# Mutations in a minibinder against D,D-heptose 1,7-bisphosphate phosphatase

The target was D,D-heptose 1,7-bisphosphate phosphatase from Bacteroidota.

Target sequence (possibly a single domain): MKNKAIFLDRDGVINNDVGHYYIYKKDDFKLNENVILNLKKFQKNGFLLIIISNQGGISKGIYEKKDVEKVHNFLKKIFEKNGIFLKEIYYCPHHNDFENCICRKPDSLLLEKAISRFNIDVSKSYFVGDSERDIIAGKKVGMKTIKIEKNKFKISII

Starting binder sequence: MSKEDEKKMRELAIAYARLVDYPISQKEINRRLAKRAKELGVTNEEIMAYTRKHPKEVAEQER

Structure prediction before any mutation:
């Protein structure tokens, strides 16, 4: 039996990014309102939770993979304290201005890898993002997409 | 491209997709694939183009 999942962007969806174009310090990493409430509801309804994010600040030399991993470990701890379990966090360290890669959204490779690895039923799954590149990536794999307003995690239909 | 060459290209694309799991630079990915790419007579751009054209097939080899 295949699994269903909610795929999510990180910045502007999970965490607030007001006033910060790059969030790589634990002290700057703050959850958007209603994230915990909604993710618990999704999980209770049988969805796996998977993050797919572009972390192009690594390519720009603004922060390193270790900075991203520290923030992700912090996020996992907050979620675990609230009974939320992320199946995986995928991220692309590249930026089109500095490198030519195929893993940065709107390319769908990371999404395809998660779908295959976790046996995801695309028809029962959603991609939640705040930018057009999230919508394009989701549509490339035939997944339903939900575009939210940046930093307003408000979803009434899942 | 022969059936043998197509199989070798697909194996390179799978190796590329596995390297994407590591948050390393594209230069480092290219460096790690260089020997195998040279042995097949393909460029890194050709491997990337193949992978972008077949992302579902390549990803499905990672169970």

All structures and effects on binding were computational predictions, not measurements.

## Trial 1: T51I

T51I greatly reduced predicted binding, and the starting design was retained. T51, in binder helix 3, had packed against target I102 and L109. Isoleucine would ordinarily suit such hydrophobic neighbors, but the variant could not be placed reliably, perhaps because its extra bulk did not fit.

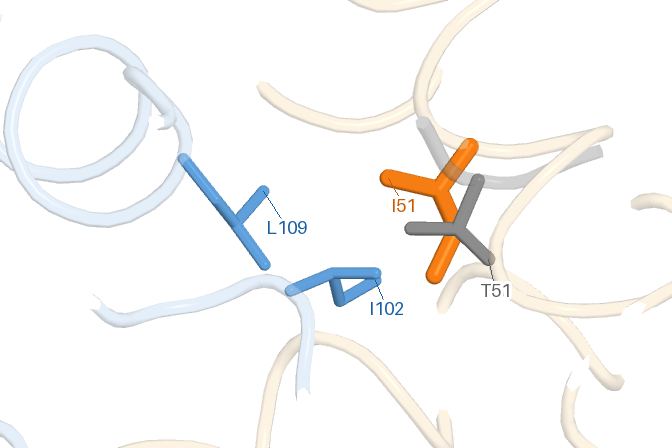
T51I overlaid on the earlier pose near I102 and L109, with the old side chain gray, the new one orange and target residues blue. These views use one predicted model apiece and draw its polar contacts as dashes; the discussion ignores those that don't recur across predictions.

## Trial 2: I24M

The predicted effect of I24M was positive, and the variant became the best design so far. This binder loop position made a backbone hydrogen bond with target H94 both before and after the mutation, so the contacts did not explain the gain.

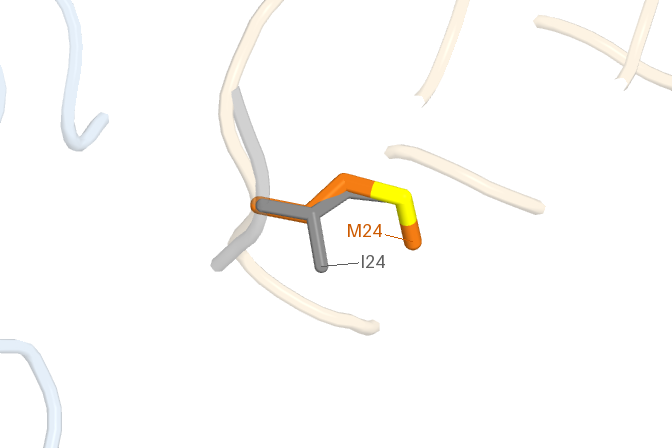
I24M, with no target residue close enough to be drawn.

## Trial 3: K56Y

Predicted binding was sharply reduced by K56Y, which was discarded. In binder helix 3, K56 had rested against target E112, whereas tyrosine lay against target I115. Packing was also lost between binder R52 and target D107, and between binder A59 and target E112. Removing a positive charge beside E112 may have unsettled the helix's fit.

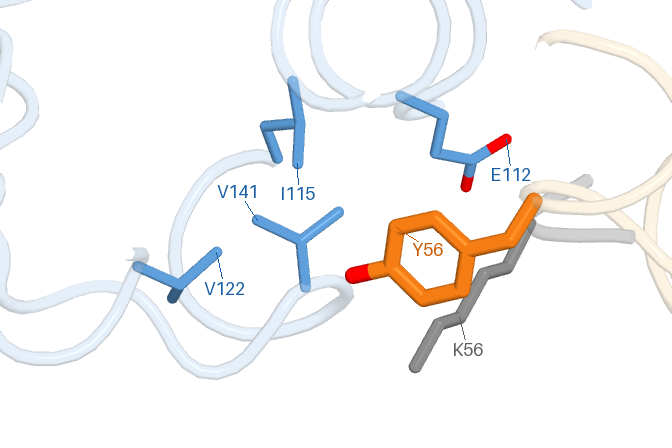
K56Y with target E112, I115, V122 and V141.

## Trial 4: P23A

P23A had a strongly negative predicted effect and was rejected. The binder's loop proline had packed against target Y91 and P93, but with alanine no dependable binding mode emerged. A methyl group was possibly too small to cover those rings.

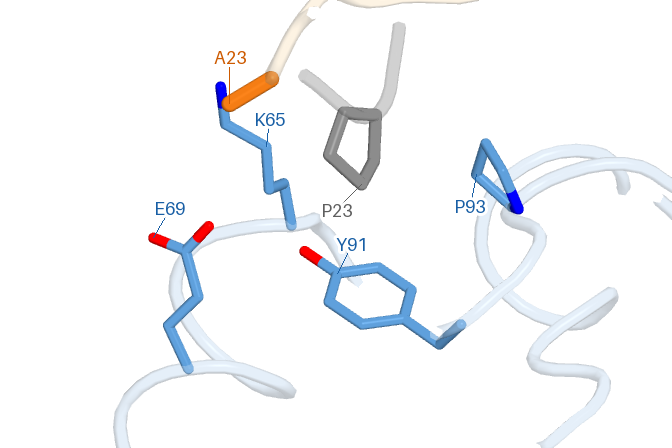
P23A overlaid on the earlier pose near target K65, E69, Y91 and P93.

## Trial 5: P55E

With P55E, predicted binding was much reduced, and the mutation was dropped. P55, in binder helix 3, had only grazed target S108, L109 and E112. The variant's placement was uncertain, plausibly because a carboxylate was unfavorable between hydrophobic L109 and acidic E112.

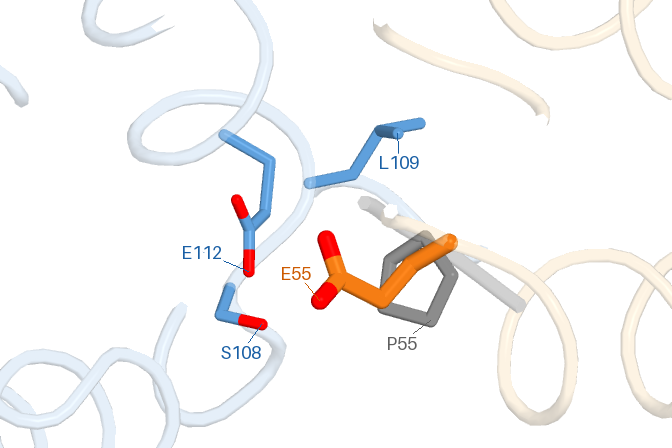
P55E overlaid on the earlier pose near target S108, L109 and E112.

## Trial 6: P23G

P23G also greatly reduced predicted binding and was not kept. No reliable complex was obtained. Glycine offered no side chain to replace the binder proline's packing on target Y91 and P93, which probably cost the loop its hold there.

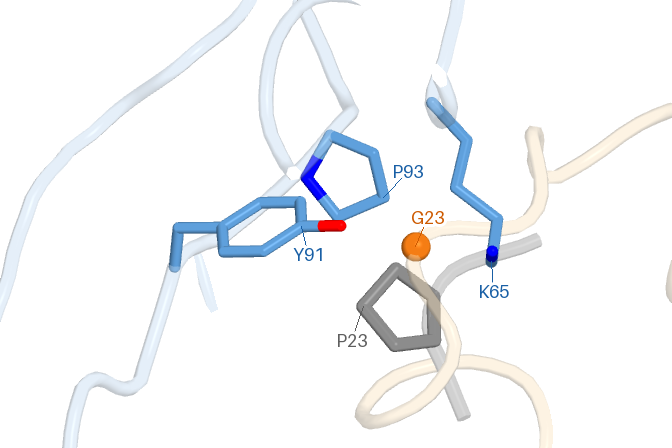
P23G with target K65, Y91 and P93.

## Trial 7: E62W

The predicted effect of E62W was strongly negative, so it was set aside. E62, near the end of binder helix 3, had formed a salt bridge with target K113. Tryptophan removed the charge and added a large ring that may have been hard to accommodate, and the binder's position became uncertain.

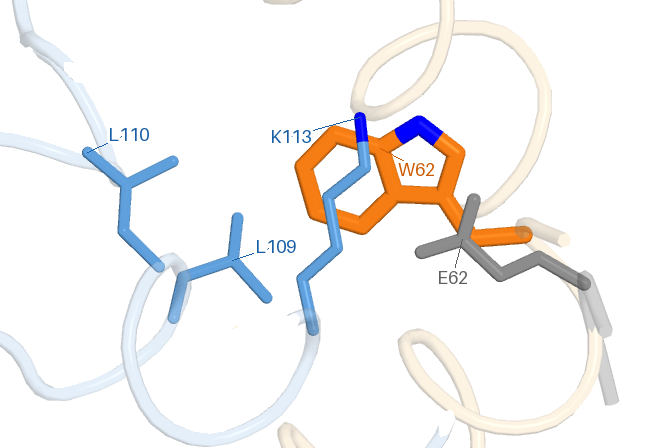
E62W with target L109, L110 and K113.

## Trial 8: P23I

P23I was rejected after predicted binding was steeply reduced. Although isoleucine offered ample hydrophobic surface in place of the binder proline, no convincing complex was found. Its branching next to the backbone may have fitted poorly against target Y91 and P93.

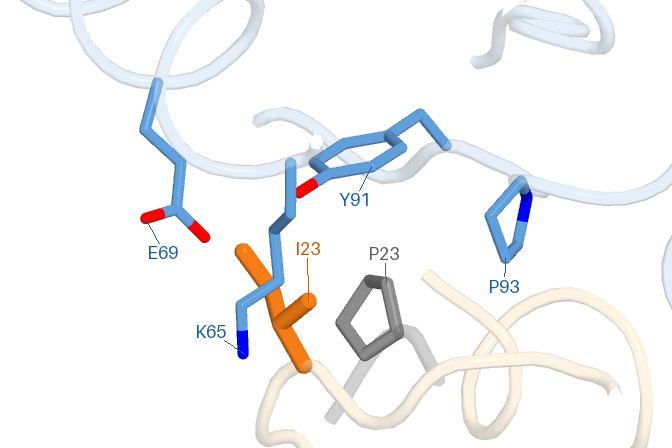
P23I overlaid on the earlier pose near target K65, E69, Y91 and P93.

## Trial 9: R52H

R52H had a large negative predicted effect and was discarded. From binder helix 3, R52 had hydrogen-bonded to the backbone of target C101, packed against target I102 and D107, and formed a salt bridge with D107. Histidine, shorter and mostly neutral, probably could not serve these roles, and the variant docked unreliably.

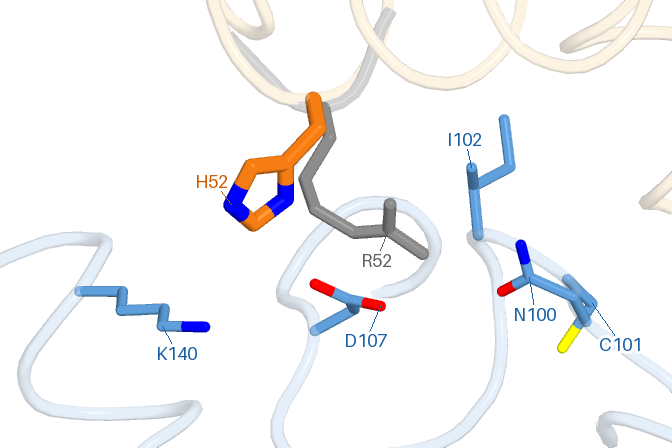
R52H overlaid on the earlier pose near target N100, C101, I102, D107 and K140.

## Trial 10: A59Q

Predicted binding was heavily reduced by A59Q, and alanine was retained. A59, in binder helix 3, had packed against target E112 and K113 and made a backbone hydrogen bond with target S116. The variant had no well-defined placement, suggesting that this close approach left little room for glutamine.

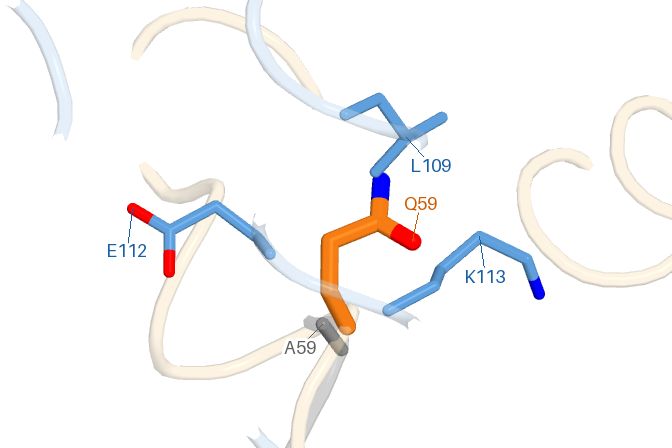
A59Q overlaid on the earlier pose near target L109, E112 and K113.

## Trial 11: K27L

K27L produced a strongly negative predicted effect and was dropped. K27, in binder helix 2, had made only marginal contact with target E99, yet the variant could not be positioned with certainty. Charge attraction may have mattered, but so light a contact did not explain the size of the loss.

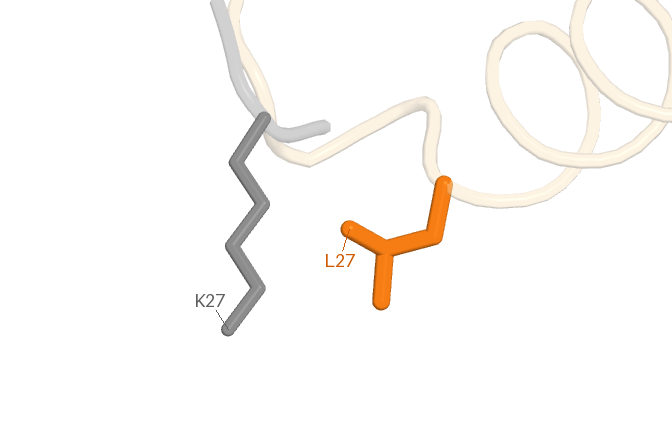
K27L overlaid on the earlier pose, with no target residue close enough to be drawn.

## Trial 12: M48L

M48L greatly reduced predicted binding and was not adopted. M48, in binder helix 3, had lain along target loop residues N100, C101 and I102. Leucine preserved hydrophobicity but gave no trustworthy complex, possibly because a shorter, branched side chain could not follow the loop.

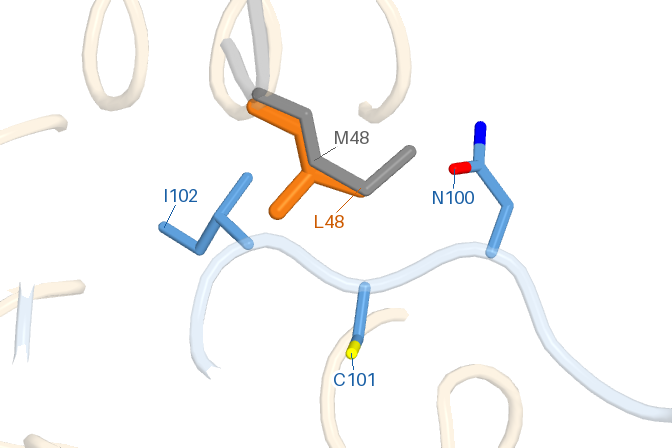
M48L overlaid on the earlier pose near target N100, C101 and I102.

## Trial 13: M48I

The predicted effect of M48I was likewise strongly negative, and methionine stayed. The binding mode was again unresolved. Both branched replacements at this binder position thus suggested that packing on target N100, C101 and I102 depended on methionine's reach and flexibility.

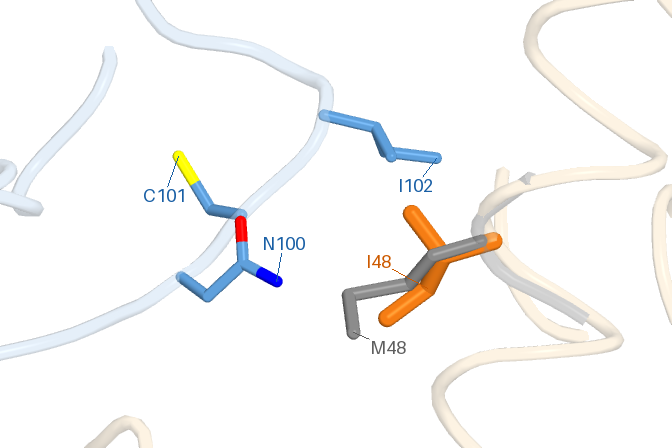
M48I overlaid on the earlier pose near target N100, C101 and I102.

## Trial 14: E62P

E62P left predicted binding essentially unchanged and was not carried forward. The salt bridge to target K113 disappeared, and proline made no persistent contact. Binder Q61 took over the backbone hydrogen bond with target S116 from binder A59 and packed against target R117. This rearrangement may have compensated, and it suggested that the loss with E62W involved more than charge.

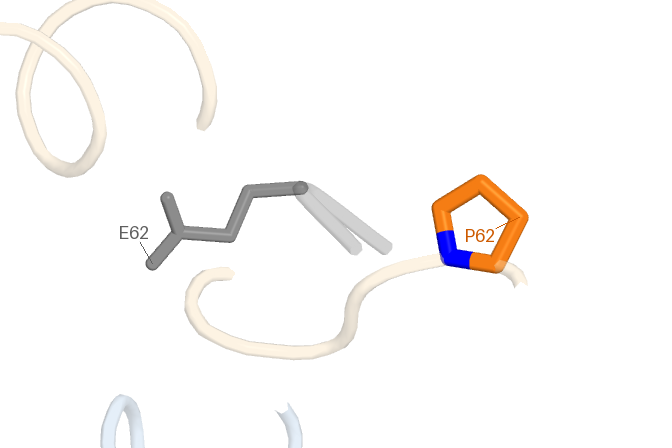
E62P, with the old binder overlaid on the new pose and no target residue close enough to be drawn.

## Trial 15: A59H

With A59H, predicted binding was severely reduced, and the mutation was rejected. As with glutamine, no credible placement was found. The imidazole ring probably crowded the space where the binder's alanine had met target E112 and K113.

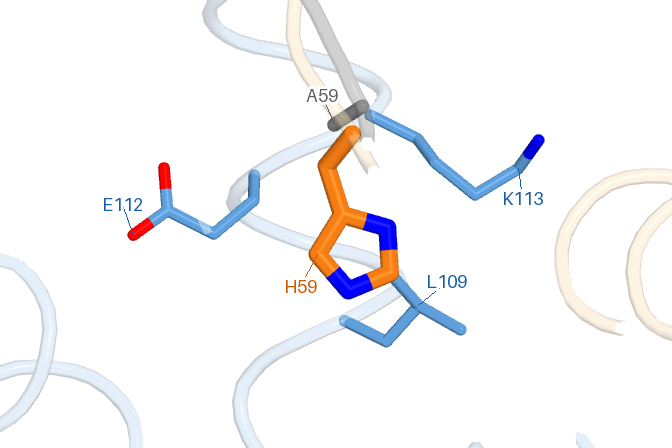
A59H overlaid on the earlier pose near target L109, E112 and K113.

## Trial 16: P55V

P55V improved predicted binding and joined I24M in the best design so far. Where proline had merely brushed the target, valine packed against L109 and E112. Binder V20 gained packing on target L109, and binder D21 and E62 gained salt bridges with target R117. Unlike glutamate, valine offered a compact nonpolar surface, which probably seated helix 3 more snugly.

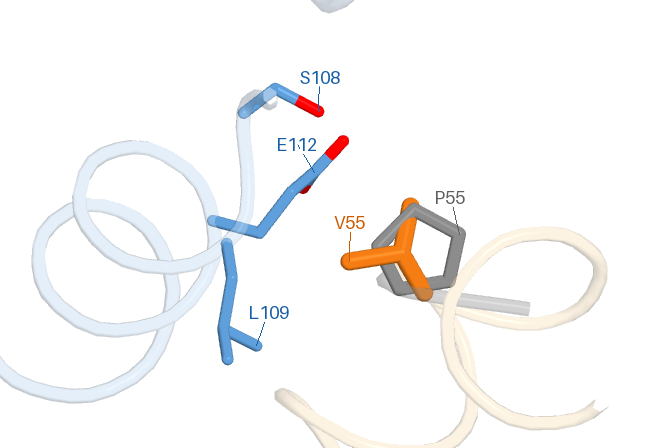
P55V with target S108, L109 and E112.

## Trial 17: D21S

D21S had a large negative predicted effect and was discarded. D21, in binder helix 1, had formed salt bridges with target K113 and R117, whereas serine only hydrogen-bonded to and packed against K113. Binder A17 and Q26 lost backbone hydrogen bonds with target K113 and H94, respectively, and binder V20 lost its packing on target L109. New packing of binder A17 on target L109 and binder P23 on target K65 did not compensate. The basic patch appeared to favor a negative charge here.

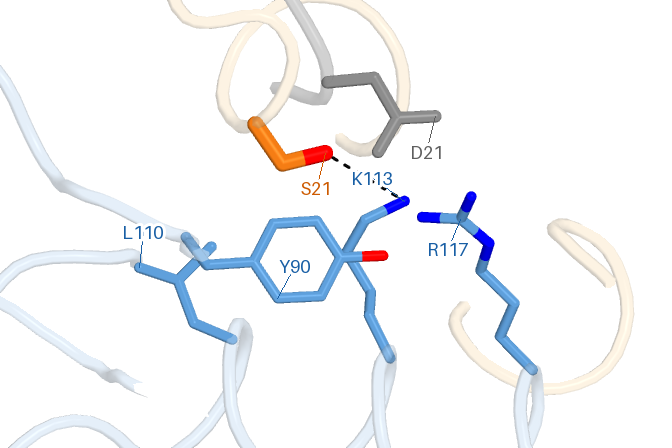
D21S with target Y90, L110, K113 and R117.

## Trial 18: P23K

The predicted effect of P23K was positive, and the mutation was kept. In the binder loop, lysine preserved packing on target Y91 and P93, added packing on target K65 and hydrogen-bonded to the Y91 backbone. Binder E62 gained packing on target K113. The salt bridge from binder D21 to target R117 was lost, as were backbone hydrogen bonds from binder Q26 and A59 to target H94 and S116, respectively.

Lysine's long, unbranched chain probably supplied both a packing surface and the reach for a hydrogen bond. Unlike the other replacements at position 23, however, it was tested with V55 present.

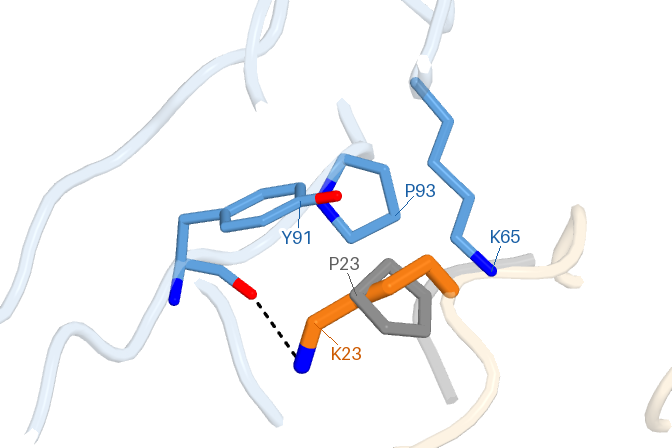
P23K with target K65, Y91 and P93.

## Final design

The best design overall carried I24M, P55V and P23K. Its predicted binding was greatly improved over the start, and its interface was modelled with confidence.

Final binder sequence: MSKEDEKKMRELAIAYARLVDYKMSQKEINRRLAKRAKELGVTNEEIMAYTRKHVKEVAEQER

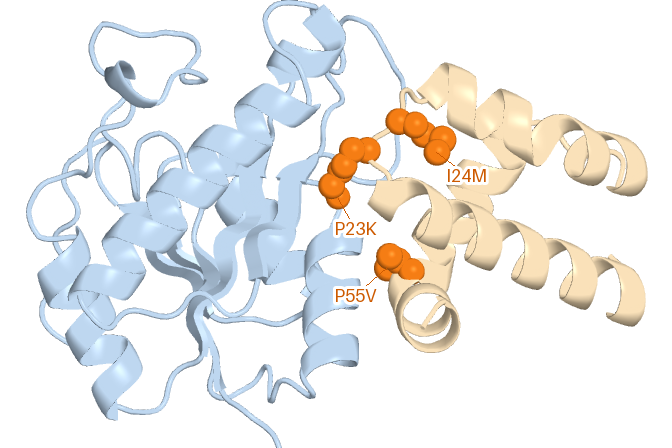
The final complex, with the target pale blue, the binder pale orange and side chains that differ from the start as orange spheres.

## What the predictions favored

Against the target loop from E99 to D107, the predictions favored flexible methionine at binder position 48, small threonine at 51 and arginine at 52, which paired with target D107. Binder Y16, V20 and Q26 also contacted this loop but were never varied.

Along the target helix bearing L109, E112 and K113, they favored compact, nonpolar V55, basic K56 and small A59 on the binder. Target K113 was best served by an acid at binder position 21, whereas the salt bridge from binder E62 appeared dispensable. Near target Y91 and P93, lysine was preferred at binder position 23, with methionine beside it at 24. Lysine was also preferred over leucine at binder position 27.

The changes to avoid in the binder were added bulk at 51 and 59, aromatic rings at 52, 56 and 62, branched side chains at 48, an acid at 55, loss of the acid at 21, and tiny or β-branched residues at 23.